# Designing a minibinder for a Vibrio CopG family transcriptional regulator

Target sequence: MATNKRRLTISLPKDVDDALAEFSEVTGQAQSAFVVSCLSENVESLKLLTQAIKEAKSGNVSGYEALMAQALGSSLLNVTNLKEK

Starting binder sequence: SELERAERQFAFNVAMGYIAAEEFGLPESAARAFYRRAGRLVRENNARDLLAKAALMLYRAKGEKTARDLVRKLGFSEKEVEEIMSRAKALN

Here is the predicted structure of the unmutated complex.
């Protein structure tokens, strides 16, 4: 099946490689599909972290602090709310 | 589960925040602000199990020395570092 999504070549440590291979064999899910789902789960966090790093590198430490506080605080609040259900 | 995903997101943010503070050339004041905030959040919310998950992420990616350094930088004692690392290794 053709795809127009970007391809990425990566080298995996042995323990990661073995775990992915076994998971793929047991579940029937393609290794690349599982990796994509894991990355997709973290896209929002990556975007916030990327912006925070940009702010810090440009000298805006207060902007970095605000973005990191947002990332840490919102994810912890979500955990707390889900536990209270 | 929804809860497990939320827990992974917090752990990911802590681990990646550490990497940014230590490896991406950020000002020292930015690194200290991150460690102070993350440490306070973990202690005030009794989130040491979540910190153990973040330490596990660093343990897998960078090794035990780096994972211990995260916990120390969040302001935990050596006894607490050992306890949190023991929990992280049990999750591995």
């Amino acid at each position: 099946m053709a795809t127009n999504k970007r391809r990425l070549t990566i080298s995996l440590p042995k323990d990661v490689d073995d775990a992915l291979a076994e998971f793929s064999e047991v579940t029937g899910q393609a290794q690349s599909a599982f990796v994509v789902s894991c990355l997709s789960e973290n896209v929002e966090s990556l975007k916030l972290l990327t912006q925070a790093i940009k702010e810090a590198k440009s000298g805006n430490v207060s902007g970095y602090e605000a973005l990191m506080a947002q990332a840490l605080g919102s994810s912890l609040l979500n955990v707390t709310n889900l536990k209270e259900k | 589960s929804e809860l497990e995903r939320a827990e992974r997101q917090f752990a990911f943010n802590v681990a990646m925040g550490y990497i940014a503070a230590e490896e991406f050339g950020l000002p020292e004041s930015a690194a200290r602000a991150f460690y102070r905030r993350a440490g306070r959040l973990v202690r005030e919310n009794n989130a040491r199990d979540l910190l153990a998950k973040a330490a596990l992420m660093l343990y897998r990616a960078k090794g035990e020395k780096t994972a211990r350094d995260l916990v120390r930088k969040l302001g935990f004692s050596e006894k607490e570092v050992e306890e949190i690392m023991s929990r992280a290794k049990a999750l591995n």

All structures and binding outcomes here are computed predictions, and none has been measured.

## Binder helices along the target's L72–V79 stretch

Q: What does E7R do to predicted binding?

A: Decline, and a large one. In the starting design, our first baseline, binder E7 on helix 1 rests against target V79. With arginine, the binder cannot be placed reliably on the target. Losing a negative charge near target K83 may be responsible, but there are no dependable new contacts to check this against. E7 stays.

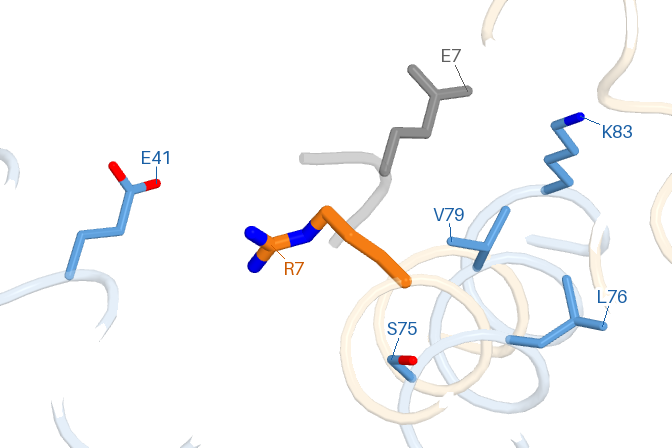
E7R overlaid on the earlier pose, with the old side chain gray, the new one orange, and target E41, S75, L76, V79 and K83 blue. Dashes in these pictures mark polar contacts in a single prediction; some don't hold up in repeat predictions, and the text doesn't count them.

Q: Is the effect of V14T on predicted affinity positive, negative or null?

A: Null. Valine and the similarly shaped but more polar threonine both just graze target L72 from helix 1. Binder F10 loses its contact with target S75 at no evident cost. The baseline keeps valine.

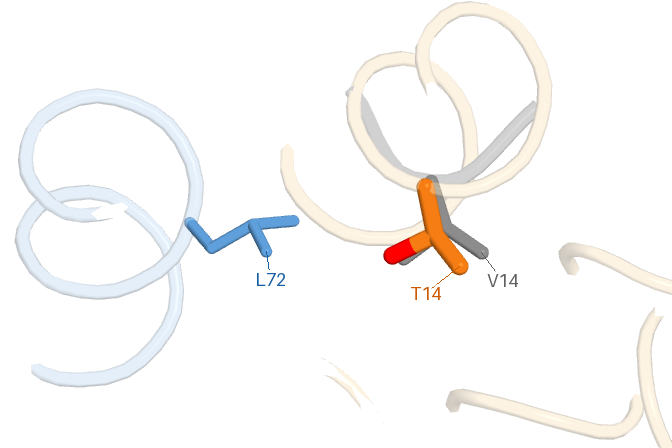
V14T beside target L72.

Q: If we swap in R37M, is the binder expected to hold the target any differently?

A: Yes, it is predicted to hold on better. On helix 2, arginine packs against target A69, whereas methionine also reaches M68 and L72. A flexible, uncharged side chain probably suits this hydrophobic patch. Binder V14 also settles against target L72, while binder L41 leaves target L76. R37M enters the baseline.

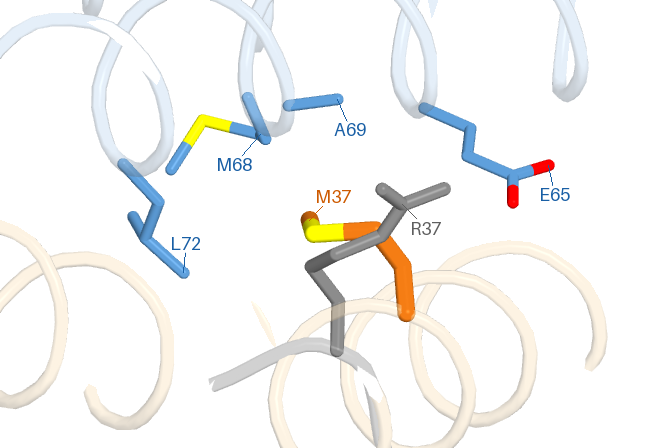
R37M with target E65, M68, A69 and L72.

Q: With A6L/E7I, is modelled binding tightened or loosened?

A: Loosened, by the look of it. On helix 1, A6 touches target N78 and V79; leucine keeps N78 but trades V79 for L82. Isoleucine at binder position 7 meets target V79 as glutamate does. The added hydrophobic bulk does not pay off, though this step cannot assign the loss to either replacement. Both are dropped.

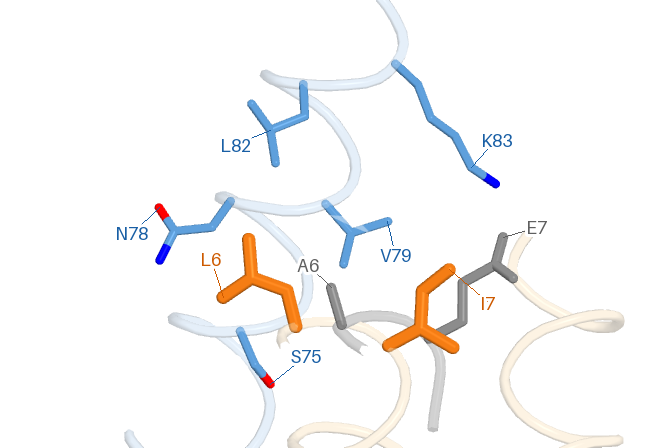
A6L/E7I with target S75, N78, V79, L82 and K83.

Q: What's the predicted binding verdict on R40V/A47I?

A: Indifferent: no real change. Binder position 40 on helix 2 has no lasting target contact with either side chain. On helix 3, isoleucine packs against target L76, which alanine only brushes, but binder V14 loses its contact with target L72. The gain and loss may cancel, and the baseline stands.

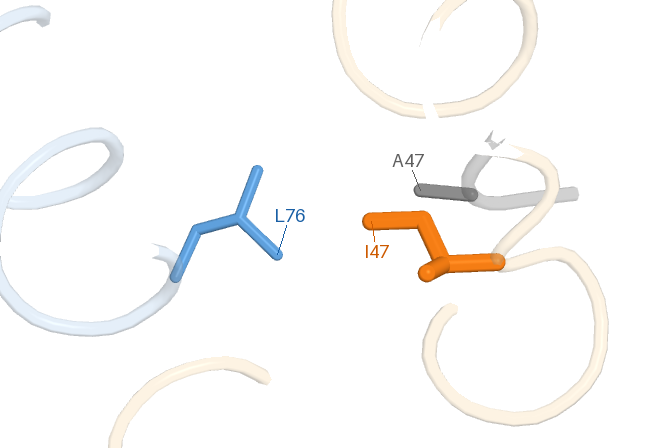
A47I beside target L76.

Q: In which direction does F10Q/A38V push computed binding?

A: Downward, steeply. The ring of binder F10 on helix 1 lies against target L72, S75 and L76. Glutamine keeps the latter two but exchanges packing on L72 for a hydrogen bond to its backbone. On helix 2, valine presses against target L72, which A38 scarcely reaches.

Other contacts shift both ways, including a new salt bridge between binder E7 and target K83. Putting a polar amide among leucines is a plausible cause of the loss, but A38V may contribute. Neither is kept.

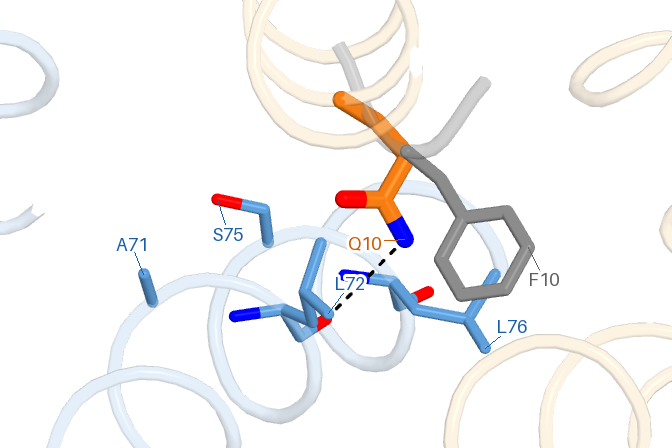
F10Q with target A71, L72, S75 and L76.

## The binder's loop and its flanking helices

Q: Which word describes the predicted binding consequence of L26P/R40W?

A: Decline. From the binder's loop, L26 spans target A56, K57 and Y64, while proline reaches only A56. The backbone hydrogen bond from binder F24 to target K57 also disappears, although binder L41 regains target L76. Binder W40, like the arginine, finds no stable partner on the target. That points toward the short, rigid proline without isolating it. The baseline is unchanged.

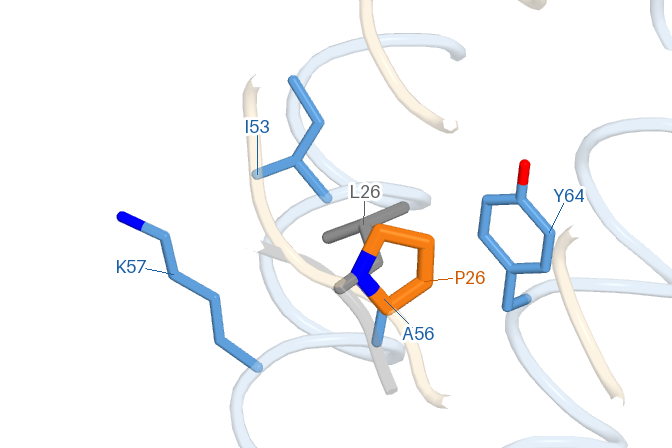
L26P with target I53, A56, K57 and Y64.

Q: Does F10D/F34D have a positive, negative or null effect on expected affinity?

A: Negative, strongly so. Binder F10 covers target L72, S75 and L76, and binder F34 on helix 2 covers target Y64, M68 and L72. With aspartates, no trustworthy bound arrangement emerges. Burying short, charged groups on this largely nonpolar surface is probably costly, though each position's share is unknown. Both phenylalanines stay.

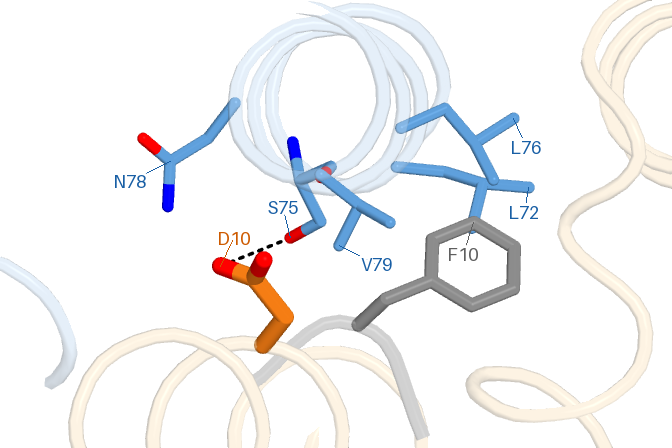
F10D with target L72, S75, L76, N78 and V79.

Q: Does swapping in Q9T/E82D alter the binder's predicted hold?

A: Yes, the modelled hold improves. Threonine on helix 1 touches target S75 just as glutamine does, and binder position 82 on helix 5 makes no persistent contact before or after. Binder F12 picks up target N42, but the contacts do not clearly explain the gain or show which replacement earns it. Both join the baseline.

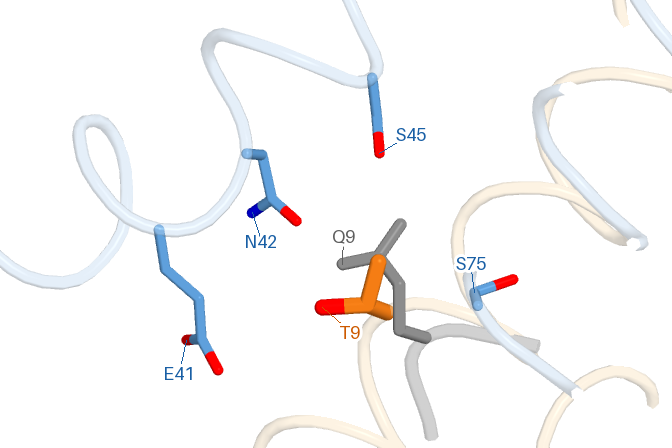
Q9T with target E41, N42, S45 and S75.

## The middle and tip of binder helix 1

Q: Does G17V tighten or loosen predicted binding?

A: It appears to loosen it. Binder G17 only skims target Y64 and M68, and valine skims those and L49 without packing firmly. Binder L26 shifts from target A56 and K57 to I53, while binder A30 trades target V61 for a backbone hydrogen bond to Y64. Valine branches close to the backbone and may disturb the fit while filling little space. It is not adopted.

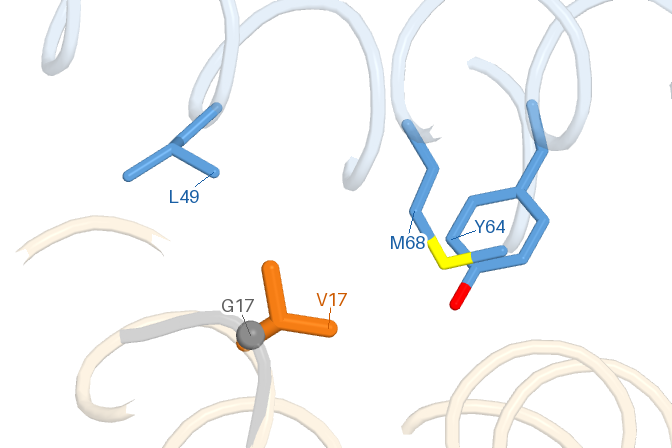
G17V with target L49, Y64 and M68.

Q: What's the verdict on G17Y?

A: Favorable: stronger predicted binding. Where glycine hardly makes contact, tyrosine packs against target L49, A52, Y64, M68 and A71. Its long, flat side chain seems to fill a hydrophobic hollow between the target's helices. Binder P27 gains target V61, while binder A6, T9 and V14 lose target N78, S75 and L72, respectively. G17Y is carried forward.

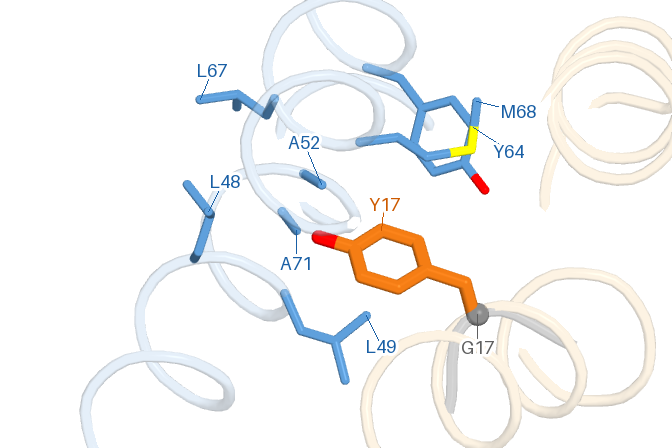
G17Y with target L48, L49, A52, Y64, L67, M68 and A71.

Q: Which way does E2R move expected binding?

A: Nowhere; it stays about level. At the tip of helix 1, glutamate leans on target L82, and arginine makes only glancing contact. This edge position seems to tolerate a charge reversal. The baseline retains E2.

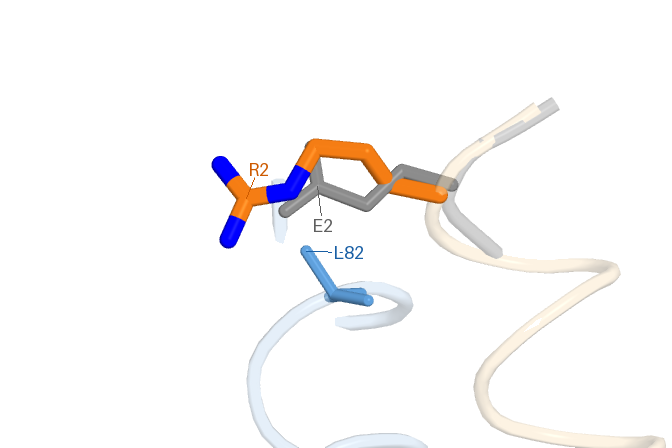
E2R beside target L82.

Q: What follows for computed binding from Y17G/M37R?

A: Decline, by a wide margin. This step restores two starting residues. Glycine gives up the tyrosine's packing and merely grazes target Y64 and M68. On helix 2, arginine keeps target A69 and forms a salt bridge with E65, but loses M68 and L72. The charge pair apparently cannot make up for so much lost nonpolar contact. Binder Y17 and M37 stay.

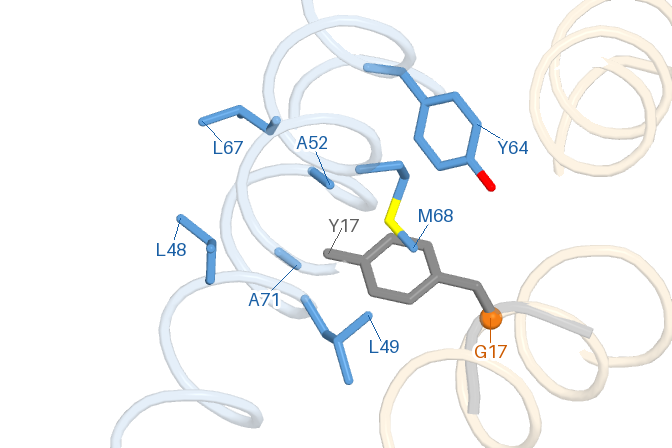
Y17G with target L48, L49, A52, Y64, L67, M68 and A71.

## The contact faces of binder helices 2 and 1

Q: Is N45W positive, negative or null for modelled affinity?

A: Null. Binder N45 on helix 2 touches target L76, and tryptophan extends to L77 and T80 as well. The wider footprint brings no clear benefit, for reasons the contacts do not reveal. Asparagine remains.

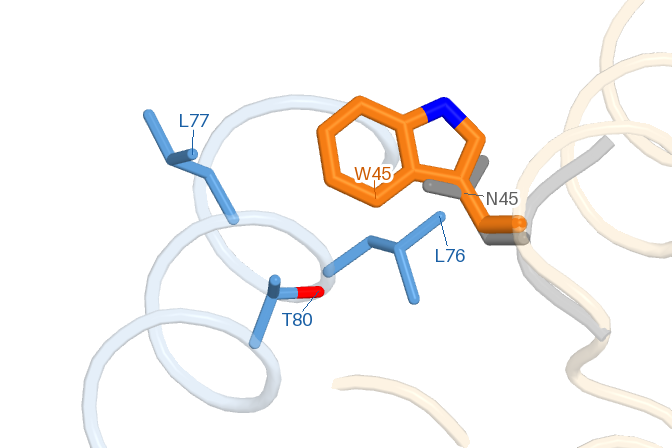
N45W with target L76, L77 and T80.

Q: With E2Y/M37W swapped in, is the predicted grip any different?

A: Not really; much the same as before. Tyrosine at the tip of helix 1 meets target L82 as glutamate does, and tryptophan on helix 2 covers target M68, A69 and L72 as methionine does. Unless the replacements offset each other, nonpolar character seems to matter more than size at binder position 37. Neither is taken up.

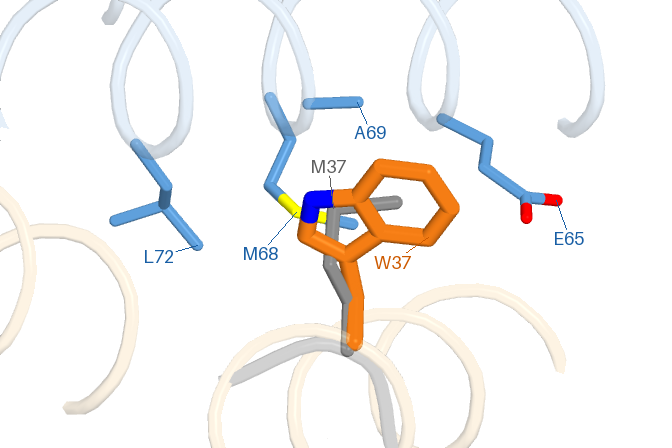
M37W with target E65, M68, A69 and L72.

Q: Is computed binding tighter or looser with Y17I?

A: Looser, it seems. Isoleucine on helix 1 keeps target L49 and adds L72, but gives up A52, Y64, M68 and A71. In the loop, binder F24, L26 and P27 lose target I53, A56 and V61, respectively, and L26 moves onto I53. Like valine, isoleucine branches near the backbone and probably lacks the ring's reach. The baseline keeps tyrosine.

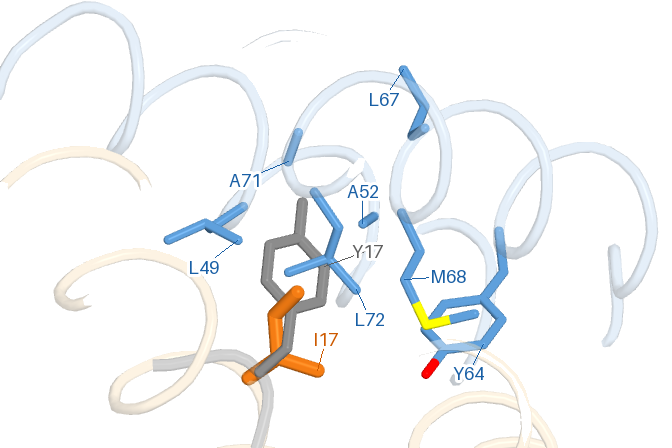
Y17I with target L49, A52, Y64, L67, M68, A71 and L72.

Q: What verdict does E7W receive?

A: Unfavorable: much weaker predicted binding. Tryptophan on helix 1 lies against target V79 just as glutamate does, so the contacts leave the drop unexplained. Arginine, isoleucine and tryptophan all remove a negative charge here, which suggests that attraction to nearby target K83 matters, although the baseline shows no salt bridge there. E7 is retained.

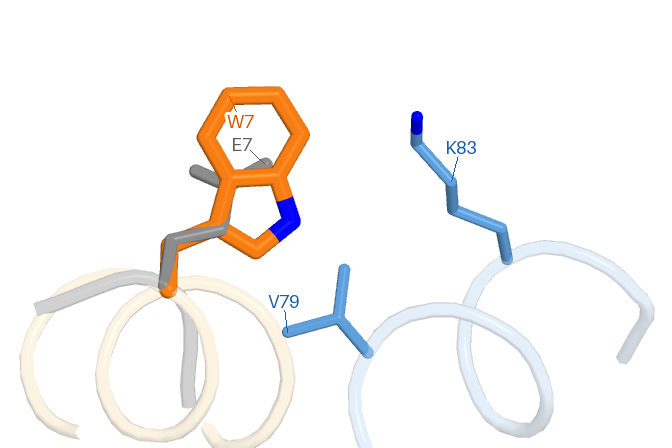
E7W with target V79 and K83.

## The whole interface

The best design carries Q9T/G17Y/R37M/E82D. It is predicted to bind far better than the start, and its interface is modelled with confidence.

Final binder sequence: SELERAERTFAFNVAMYYIAAEEFGLPESAARAFYRMAGRLVRENNARDLLAKAALMLYRAKGEKTARDLVRKLGFSEKEVDEIMSRAKALN

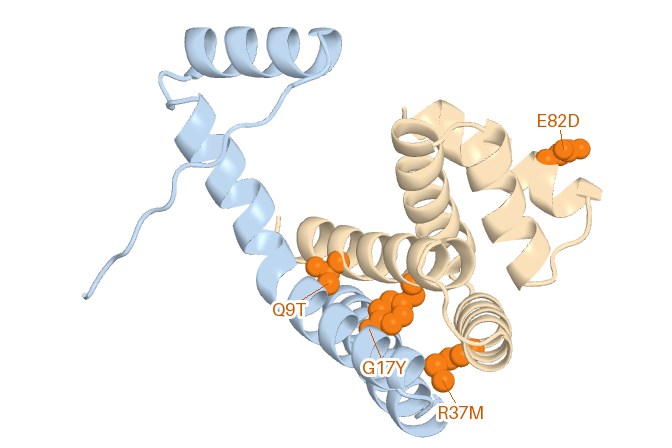
The final complex, with the target pale blue, the binder pale orange and side chains that differ from the start as orange spheres.

The predictions favor a binder that covers the target's hydrophobic surface around L49, Y64, M68, L72 and L76. On the binder, that means tyrosine at 17, a nonpolar side chain such as methionine at 37 and, judging from paired replacements, phenylalanines at 10 and 34 and leucine at 26. Glutamate is preferred at 7, and T9 and D82 are supported only as a pair.

Polar contacts accompany this core, though no step tests them: binder R8 forms a salt bridge with target E41, and binder N13 hydrogen-bonds to target S45, S75 and the backbone of A71.

The predictions argue against replacing binder E7 or putting valine or isoleucine at 17. Less directly, they disfavor polar residues at 10 and 34 and proline at 26. Extra bulk at binder positions 2, 45 and 47 appears tolerated but brings no expected gain.